# Substitutions in a minibinder against an Oscillospiraceae cAMP-binding domain

Target sequence: MTHLLEQWPQAAPFFEGLPQEEQEKIELCQIGPGELLIEKDSFAPPDLFFLVRGVCEHFRAFAESGDNDLTGIRLFAGQFIGVAEILSPQPMKRRNQVRAKTQVSALRIHGQDFLRWSQICLPVYNAILLYIIEQKHDDQRLYRECNVNNSLLAGARYLSFLYSIYRDCCEPDEKGAIRILETRSEIGRYIGRDPRSVDRIIQKLREQGYVGGSHRKITVTEEQHRRLLDLVEELTL

Starting binder sequence: DIKEDIKELRKLLKKARSASGSDIKKEIEKAHSKFSEIVVRFFQRFDDKRFPKKSEEEVPEIREFLELAREVHKLLSRRLES

Co-folded model of the target and the binder:
């Protein structure tokens, strides 16, 4: 097992079955907030990424308009990113932008190395594809659960999810609170509501003690997160 | 479409499970080749710009393909153990 896989044990199960020389080709990639992991329309040979720390925002733009890139998906530690262009039988540009929301560490796998694994280490290759298919299933489920008629439930579910992905990569403040980095507009795009409605949801949650912060700032402590999960359960019944 | 692809893969997996002797490797390779073909179309469809608008129901094709992907993986894993 390479030093890199020892440093990032959540990645080891995917790659420890590879020959040592293939494991050694995996690279660590580190980028800061606002920097691009994947640039839309790039023709560079595509790479596969496995996110080991941090949060990224994924945008999908329609070819000429870009209107639908407003529906940002959050990518977080434990996810693979960028497989589609690698698997394409024809060379294709990146159709997505992936931008760091936090400091990000990711394992970088060259697309040609990943494709070679289908010939030399087929069970490893298939295990990764299976996991990515599971990832898509989980993404669709979260979206469905956050696009419900009960606005308080939608907000509580999504804010609980956001806490969970930021808690693993962000330091709490002096009060033990994690800041939710998303704006009202960004939250609204995911839960299908305008920013004014999102603001009312957040205000209600704050008044009832489920979240903290003031003005535009949203914070969540571990105790508040636990209370959010209880609220979600109550509203789902 | 994906539904027809899933039906074909299921058929190939049934044949691979029932194969004997020297045919086992051949039938596994056929099933895996079809799986690889579908994976490309699956990611193109579900990496494309939207989740389904039917927010209250799961998309059956995603779960069904996931189940078949698990079956392909099990089949490949058993071959390596023997």
């Amino acid at each position: 097992m390479t030093h890199l896989l020892e440093q990032w044990p959540q990645a080891a199960p995917f790659f420890e079955g590879l020959p040592q020389e293939e494991q050694e080709k995996i690279e660590l990639c580190q980028i800061g907030p606002g920097e691009l992991l994947i640039e839309k329309d790039s023709f560079a040979p595509p790479d596969l990424f496995f996110l080991v720390r941090g949060v990224c925002e994924h945008f999908r733009a329609f070819a000429e308009s870009g209107d639908n890139d407003l529906t940002g998906i959050r990518l977080f530690a434990g996810q693979f990113i960028g497989v589609a262009e690698i698997l394409s039988p024809q060379p294709m540009k990146r159709r997505n932008q992936v931008r760091a929301k936090t400091q990000v560490s990711a394992l970088r796998i060259h697309g040609q190395d990943f494709l070679r694994w289908s010939q030399i280490c087929l069970p490893v290759y298939n295990a990764i594809l299976l996991y990515i298919i599971e990832q898509k299933h989980d993404d669709q489920r979260l979206y469905r659960e956050c696009n419900v008629n009960n606005s308080l439930l939608a907000g509580a579910r999504y804010l609980s999810f956001l806490y969970s992905i930021y808690r693993d990569c962000c330091e709490p403040d002096e009060k033990g609170a994690i800041r939710i980095l998303e704006t009202r507009s960004e939250i609204g795009r995911y839960i299908g509501r305008d920013p004014r409605s999102v603001d009312r949801i957040i205000q209600k949650l704050r008044e009832q003690g489920y979240v903290g912060g003031s003005h535009r700032k949203i914070t969540v402590t571990e105790e508040q997160h636990r209370r959010l999960l209880d609220l979600v359960e109550e509203l789902t019944l | 479409d994906i539904k027809e692809d899933i039906k074909e893969l299921r058929k190939l997996l049934k044949k691979a499970r029932s194969a004997s002797g020297s045919d086992i490797k051949k039938e596994i390779e056929k099933a895996h080749s079809k799986f690889s073909e579908i994976v490309v179309r699956f990611f193109q469809r579900f990496d494309d710009k939207r989740f389904p608008k039917k927010s209250e129901e799961e998309v059956p094709e995603i779960r069904e393909f996931l189940e078949l992907a698990r079956e392909v993986h099990k089949l490949l894993s058993r071959r390596l153990e023997s």

The target was the cAMP-binding domain of an Oscillospiraceae CRP or cAMP-dependent protein kinase regulatory subunit. Helices 2 and 3 of the 82-residue binder lay against a helical stretch of the target, where nonpolar Leu122, Leu129, Leu130 and Ile133 gave way to polar Glu134, Lys136, His137 and Gln140.

All structures and changes in binding were computed, not measured in the laboratory. Each mutant was made from and compared with the template, meaning the best design up to that point.

## L66K

Under L66K, predicted binding to the target was worse. Leu66, in binder helix 3, had rested against target Ile133, Glu134 and His137. Lysine kept the Ile133 contact, paired with Glu134 and hydrogen-bonded to His137. These polar bonds apparently did not make up for the loss of nonpolar packing.

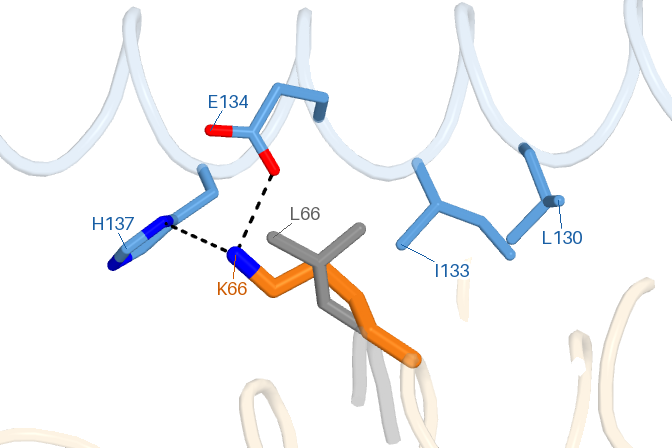
L66K beside target Leu130, Ile133, Glu134 and His137, with the old side chain in gray, the new one in orange and target residues in blue. Dashes in these pictures mark polar contacts in a single prediction; the text goes by what most predictions agree on, which may be fewer bonds.

## H32Q+F42I

H32Q+F42I was predicted to be detrimental relative to the template. In binder helix 2, Gln32 preserved the histidine's contact with target Leu122 and its hydrogen bond to Asn126, whereas Ile42 lost the phenylalanine's hold on target Ile133 and Lys136. The binder also shifted position. Loss of the ring was a plausible cause, but neither substitution was tested alone.

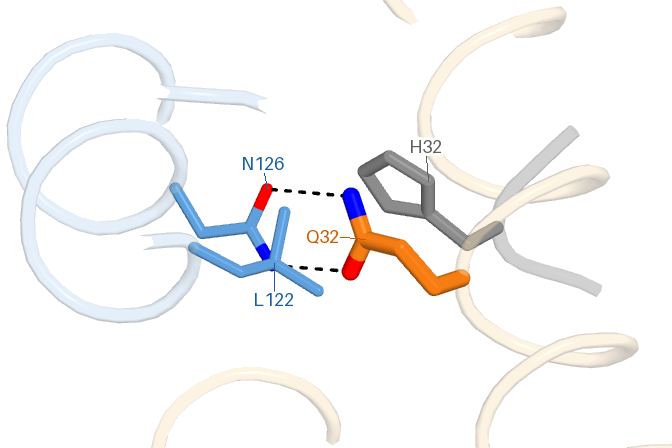
H32Q beside target Leu122 and Asn126.

## F35M

Introducing F35M sharply lowered predicted binding. Phe35, in binder helix 2, had lain against target Ile133. The mutant could not be placed reliably on the target, so its contacts were unknown. A flexible methionine may have lacked the support that a rigid ring provided.

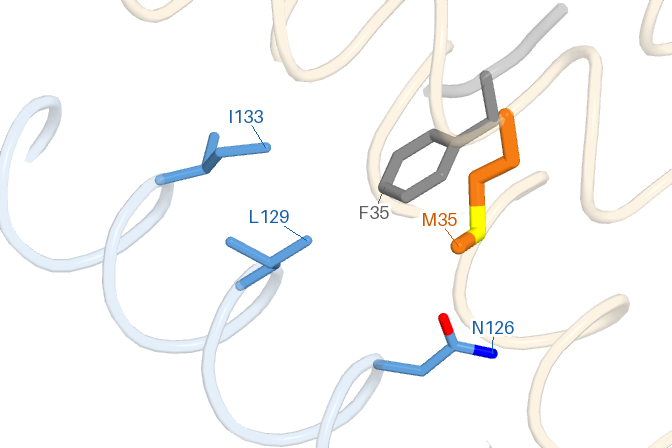
F35M beside target Asn126, Leu129 and Ile133.

## R70K

Under R70K, modelled binding was worse. Both side chains reached from binder helix 3 to target Leu130, but only arginine formed a salt bridge with Glu134. Because the charge was unchanged, arginine's longer reach and forked guanidinium group probably mattered.

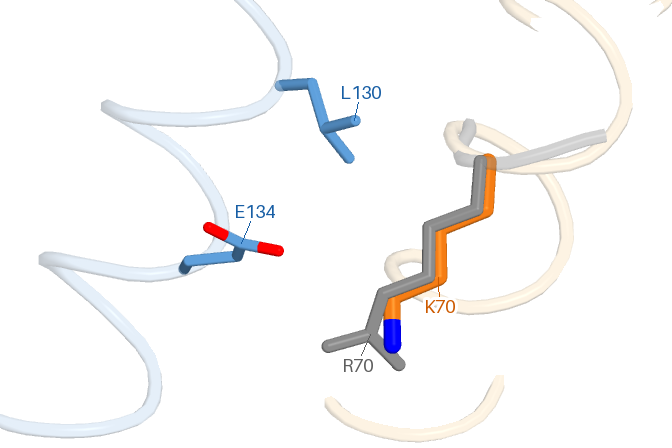
R70K beside target Leu130 and Glu134.

## L80Y

L80Y was predicted to be beneficial for binding. Leu80, in the loop after binder helix 3, had touched target Pro123, while tyrosine covered Leu122 as well. Binder His32 and Leu76 also gained contacts in this region, although Ile62 lost target Gln140. The broad ring likely fitted this nonpolar patch more fully. The mutant became the template.

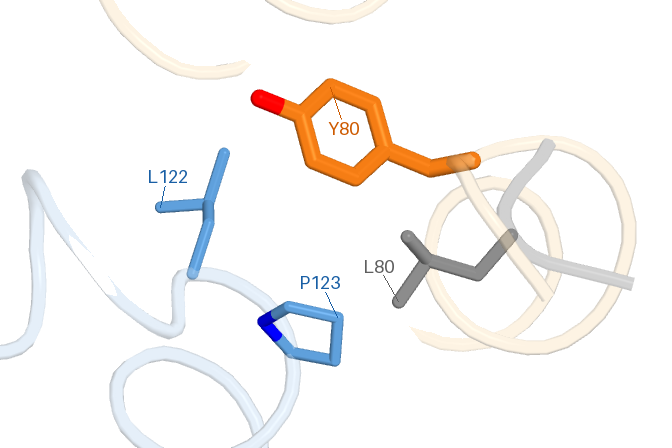
L80Y beside target Leu122 and Pro123.

## D48E

Introducing D48E left predicted binding essentially intact. Asp48, in binder helix 2, had formed a salt bridge with target Arg95. Glutamate kept the bridge and added packing against the same arginine, with no evident benefit from its extra length. Asp48 was retained.

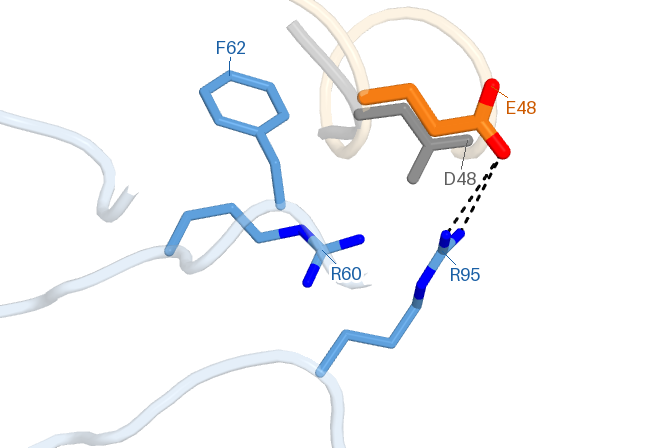
D48E beside target Arg60, Phe62 and Arg95.

## Q44L+F46M

Under Q44L+F46M, computed binding was better. In binder helix 2, residue 44 only grazed target Arg95 before and after, while Met46 kept the phenylalanine's contact with target Gln140 and added Lys136. Binder Phe35 also gained target Asn126 and Leu129, and binder Val39 gained target Ile133. The helix may have settled more closely, although neither substitution could be credited separately. Both were carried forward.

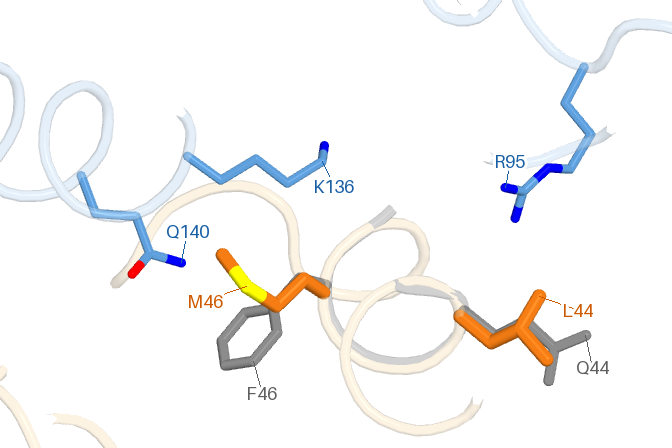
Q44L+F46M beside target Arg95, Lys136 and Gln140.

## R50M

Relative to the template, R50M was expected to benefit binding. Arg50, in the loop after binder helix 2, had merely brushed target Arg60. Methionine nestled against target His58, Ile73 and Lys136. An uncharged chain presumably suited this spot because it offered nonpolar packing without repelling the nearby basic residues. Met50 entered the template.

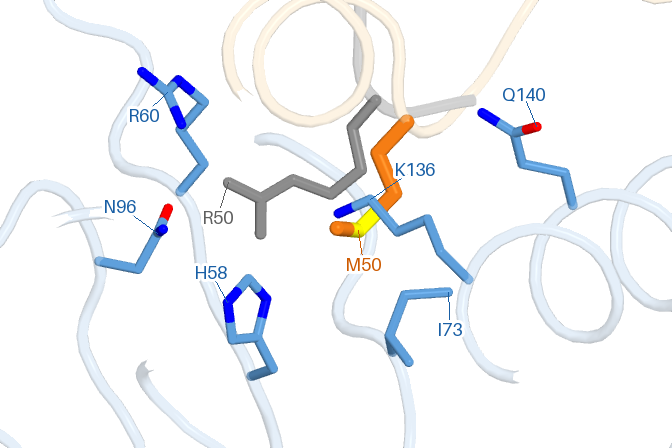
R50M among target residues including His58, Arg60, Ile73 and Lys136.

## V40F+F51W

Introducing V40F+F51W greatly lowered predicted binding. In binder helix 2, Val40 had skimmed target Leu87 and Pro89, whereas phenylalanine pressed against both, along with Ser88 and Met92. In the binder loop, Trp51 kept target Ile73 and Tyr143 but exchanged Thr71 and Tyr190 for Asp139 and Gln140. Binder Phe35 and Val39 lost their recently gained contacts, suggesting that added bulk at one or both positions disturbed the seating of helix 2.

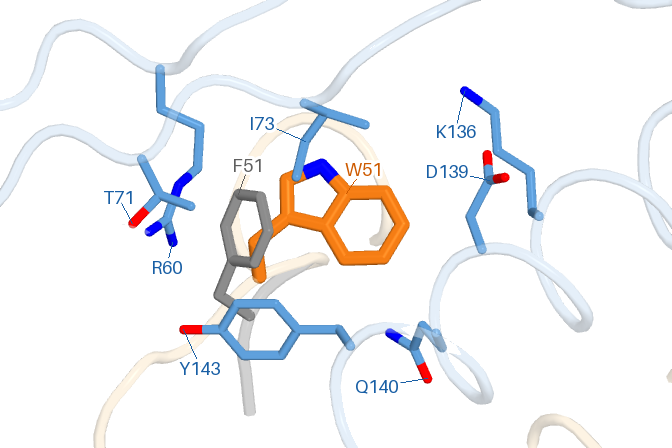
F51W among target residues including Thr71, Ile73, Asp139, Gln140 and Tyr143.

## R63E

Under R63E, predicted binding was largely unaffected. Arg63, in binder helix 3, had made no lasting contact with the target. Glutamate hydrogen-bonded to target His137, but binder Glu58 lost its own bond to that histidine, so the changes may have cancelled. The substitution was not adopted.

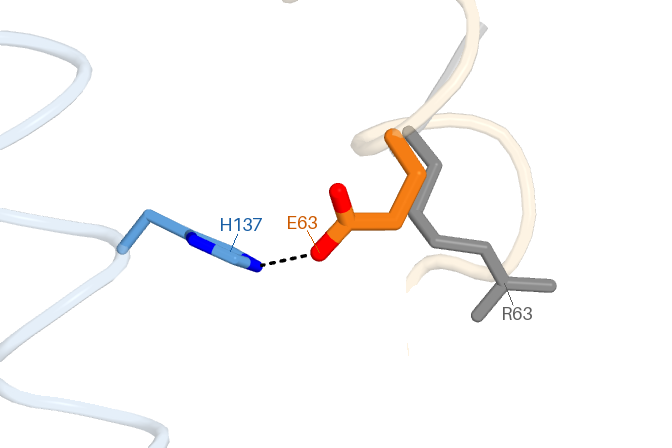
R63E beside target His137.

## S77I

S77I was predicted to be strongly detrimental. Neither serine nor isoleucine at this position in binder helix 3 engaged the target consistently, and contacts elsewhere were gained rather than lost. The contacts did not explain the result.

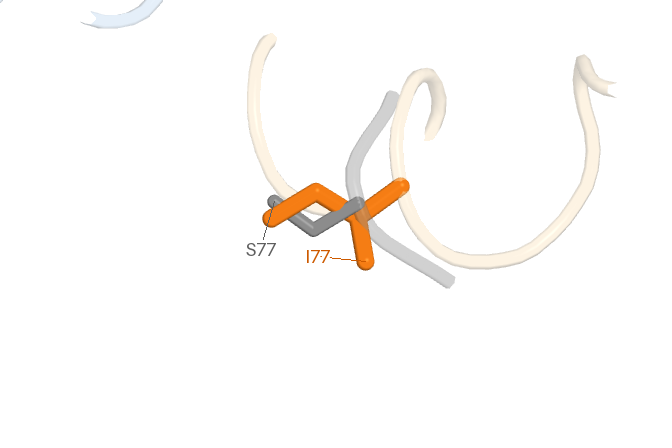
S77I, with no target residue close enough to be drawn.

## Y80D

Introducing Y80D lowered modelled binding by a wide margin. The binder's tyrosine had covered target Leu122 and Pro123, but aspartate scarcely reached Pro123. Binder His32 and Phe35 also lost packing against target Asn126. Together with L80Y, this suggested that the patch favored a large, mostly nonpolar side chain over a short, charged one.

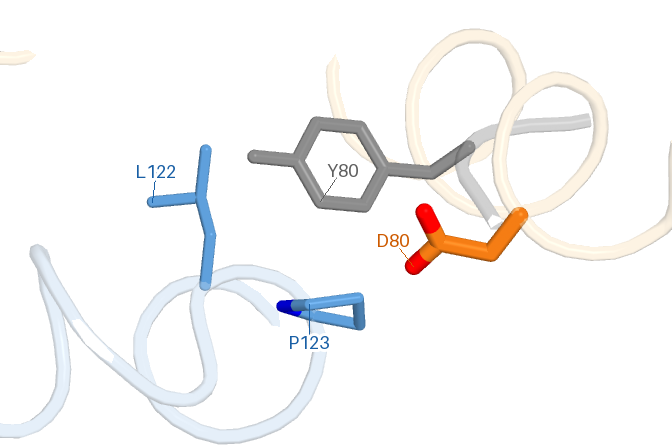
Y80D beside target Leu122 and Pro123.

## L66I

Under L66I, computed binding was about the same. Isoleucine preserved leucine's contacts with target Ile133 and His137, although binder Phe43 lost some packing. Set against L66K, this implied that nonpolar character at position 66 mattered more than the branching pattern. Leu66 stayed in the template.

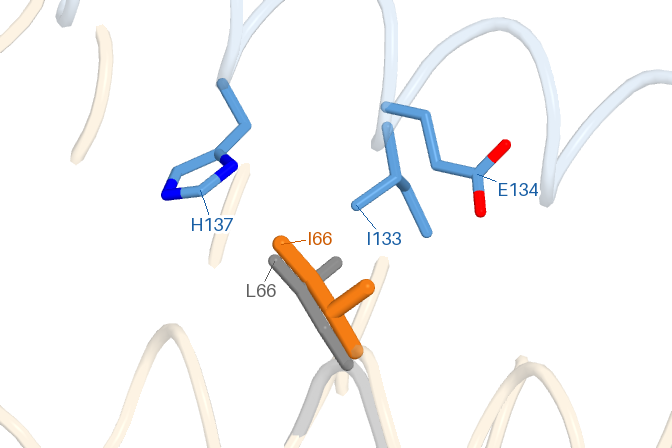
L66I beside target Ile133, Glu134 and His137.

## F43L

F43L was predicted to be roughly neutral. Phe43, in binder helix 2, had contacted target Val83, Ala84, Ile132 and Lys136. Leucine gave up Val83 and Ala84 and took up Ile133, which binder Phe35 and Phe65 no longer touched. A smaller hydrophobic residue thus seemed adequate, but the template kept Phe43.

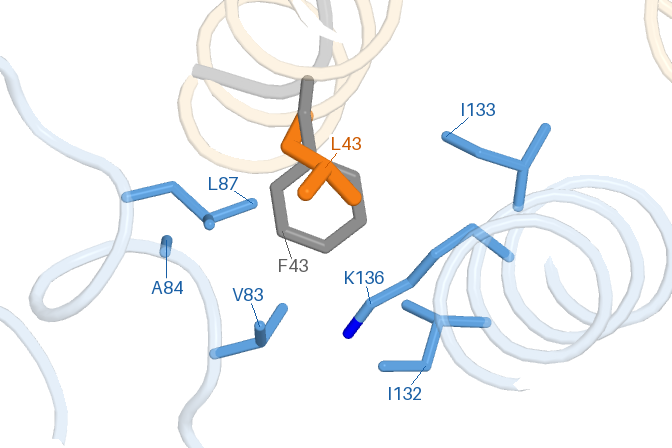
F43L beside target Val83, Ala84, Leu87, Ile132, Ile133 and Lys136.

## R70D

Introducing R70D severely reduced predicted binding. Aspartate lost the binder arginine's salt bridge to target Glu134 and made only glancing contact with Leu130. The penalty was larger than for R70K, plausibly because packing was lost as well and a negative charge now lay near the target's glutamate.

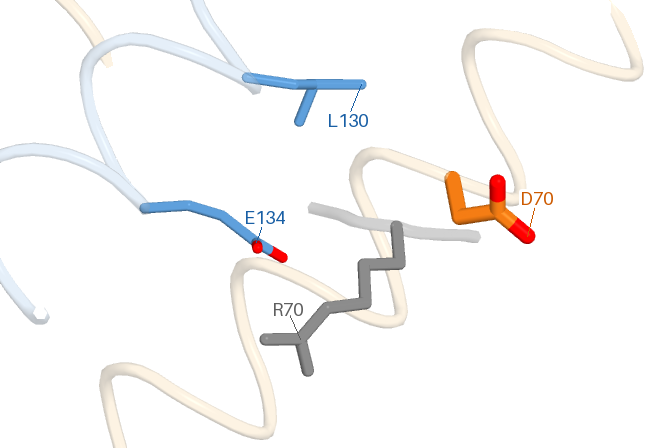
R70D beside target Leu130 and Glu134.

## F51K

Under F51K, modelled binding hardly changed. Binder Phe51 had touched target Thr71, Ile73, Tyr143 and Tyr190, of which lysine kept only Tyr143, while binder Leu44 gained target Ala84. The ring appeared to contribute less than its extensive contacts suggested. The template was left as it was.

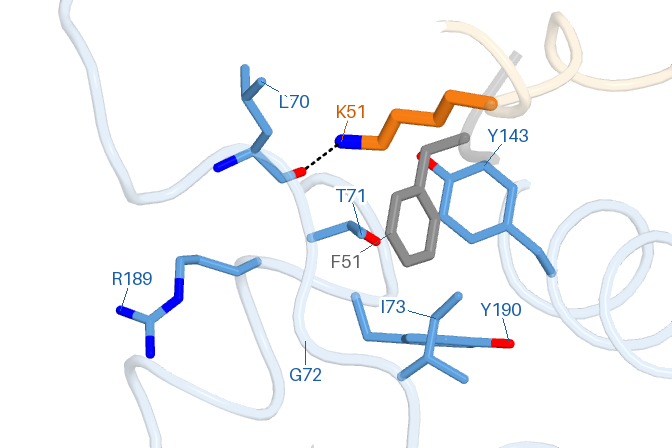
F51K among target residues including Thr71, Ile73, Tyr143 and Tyr190.

## D48E+R63E

D48E+R63E was expected to be about neutral relative to the template. Binder Asp48 had by now formed salt bridges with target Arg60 and Arg95, both of which Glu48 only brushed. Binder Glu63 again hydrogen-bonded to target His137. Each substitution had also been neutral alone, so these polar contacts probably carried little net weight. Neither was kept.

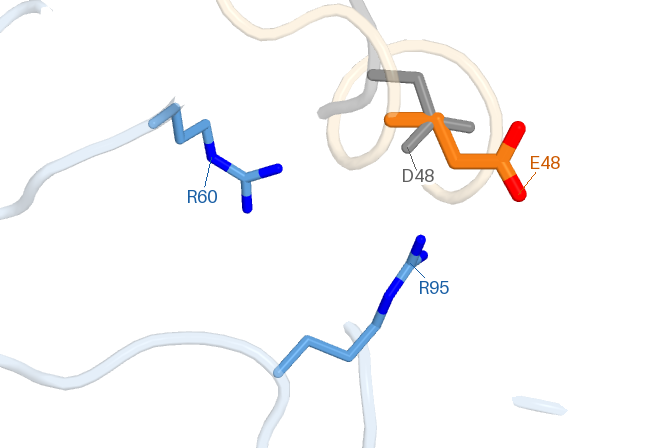
D48E beside target Arg60 and Arg95.

## Q44L+F46M+R50M+L80Y and the preferences of the site

The best design overall carried Q44L+F46M+R50M+L80Y. It was predicted to bind far better than the starting binder, and its interface was modelled with confidence.

Final binder sequence: DIKEDIKELRKLLKKARSASGSDIKKEIEKAHSKFSEIVVRFFLRMDDKMFPKKSEEEVPEIREFLELAREVHKLLSRRYES

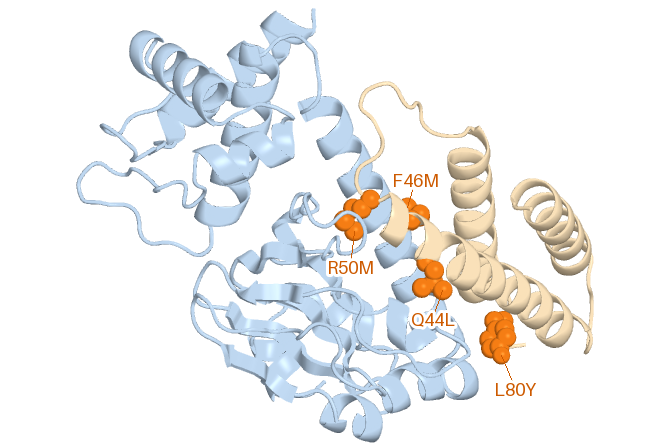
The whole final complex, with the target in pale blue, the binder in pale orange and the side chains that differ from the start as orange spheres.

The predictions favored broad nonpolar coverage of the target's helical face. On the binder, this meant phenylalanine at 35 against target Leu129 and Ile133, leucine or isoleucine at 66 against target Ile133 and His137, and tyrosine at 80 over target Leu122 and Pro123. Methionine at 50 extended the packing to target His58 and Ile73, and binder Leu44 and Met46 were favored as a pair. The clearest polar preference was for arginine at 70, bridging to target Glu134.

Binder positions 43, 48, 51 and 63 tolerated leucine, glutamate, lysine and glutamate, respectively, without predicted gain. The predictions argued against methionine at 35, lysine at 66 or 70, aspartate at 70 or 80, isoleucine at 77, and the pairs H32Q+F42I and V40F+F51W.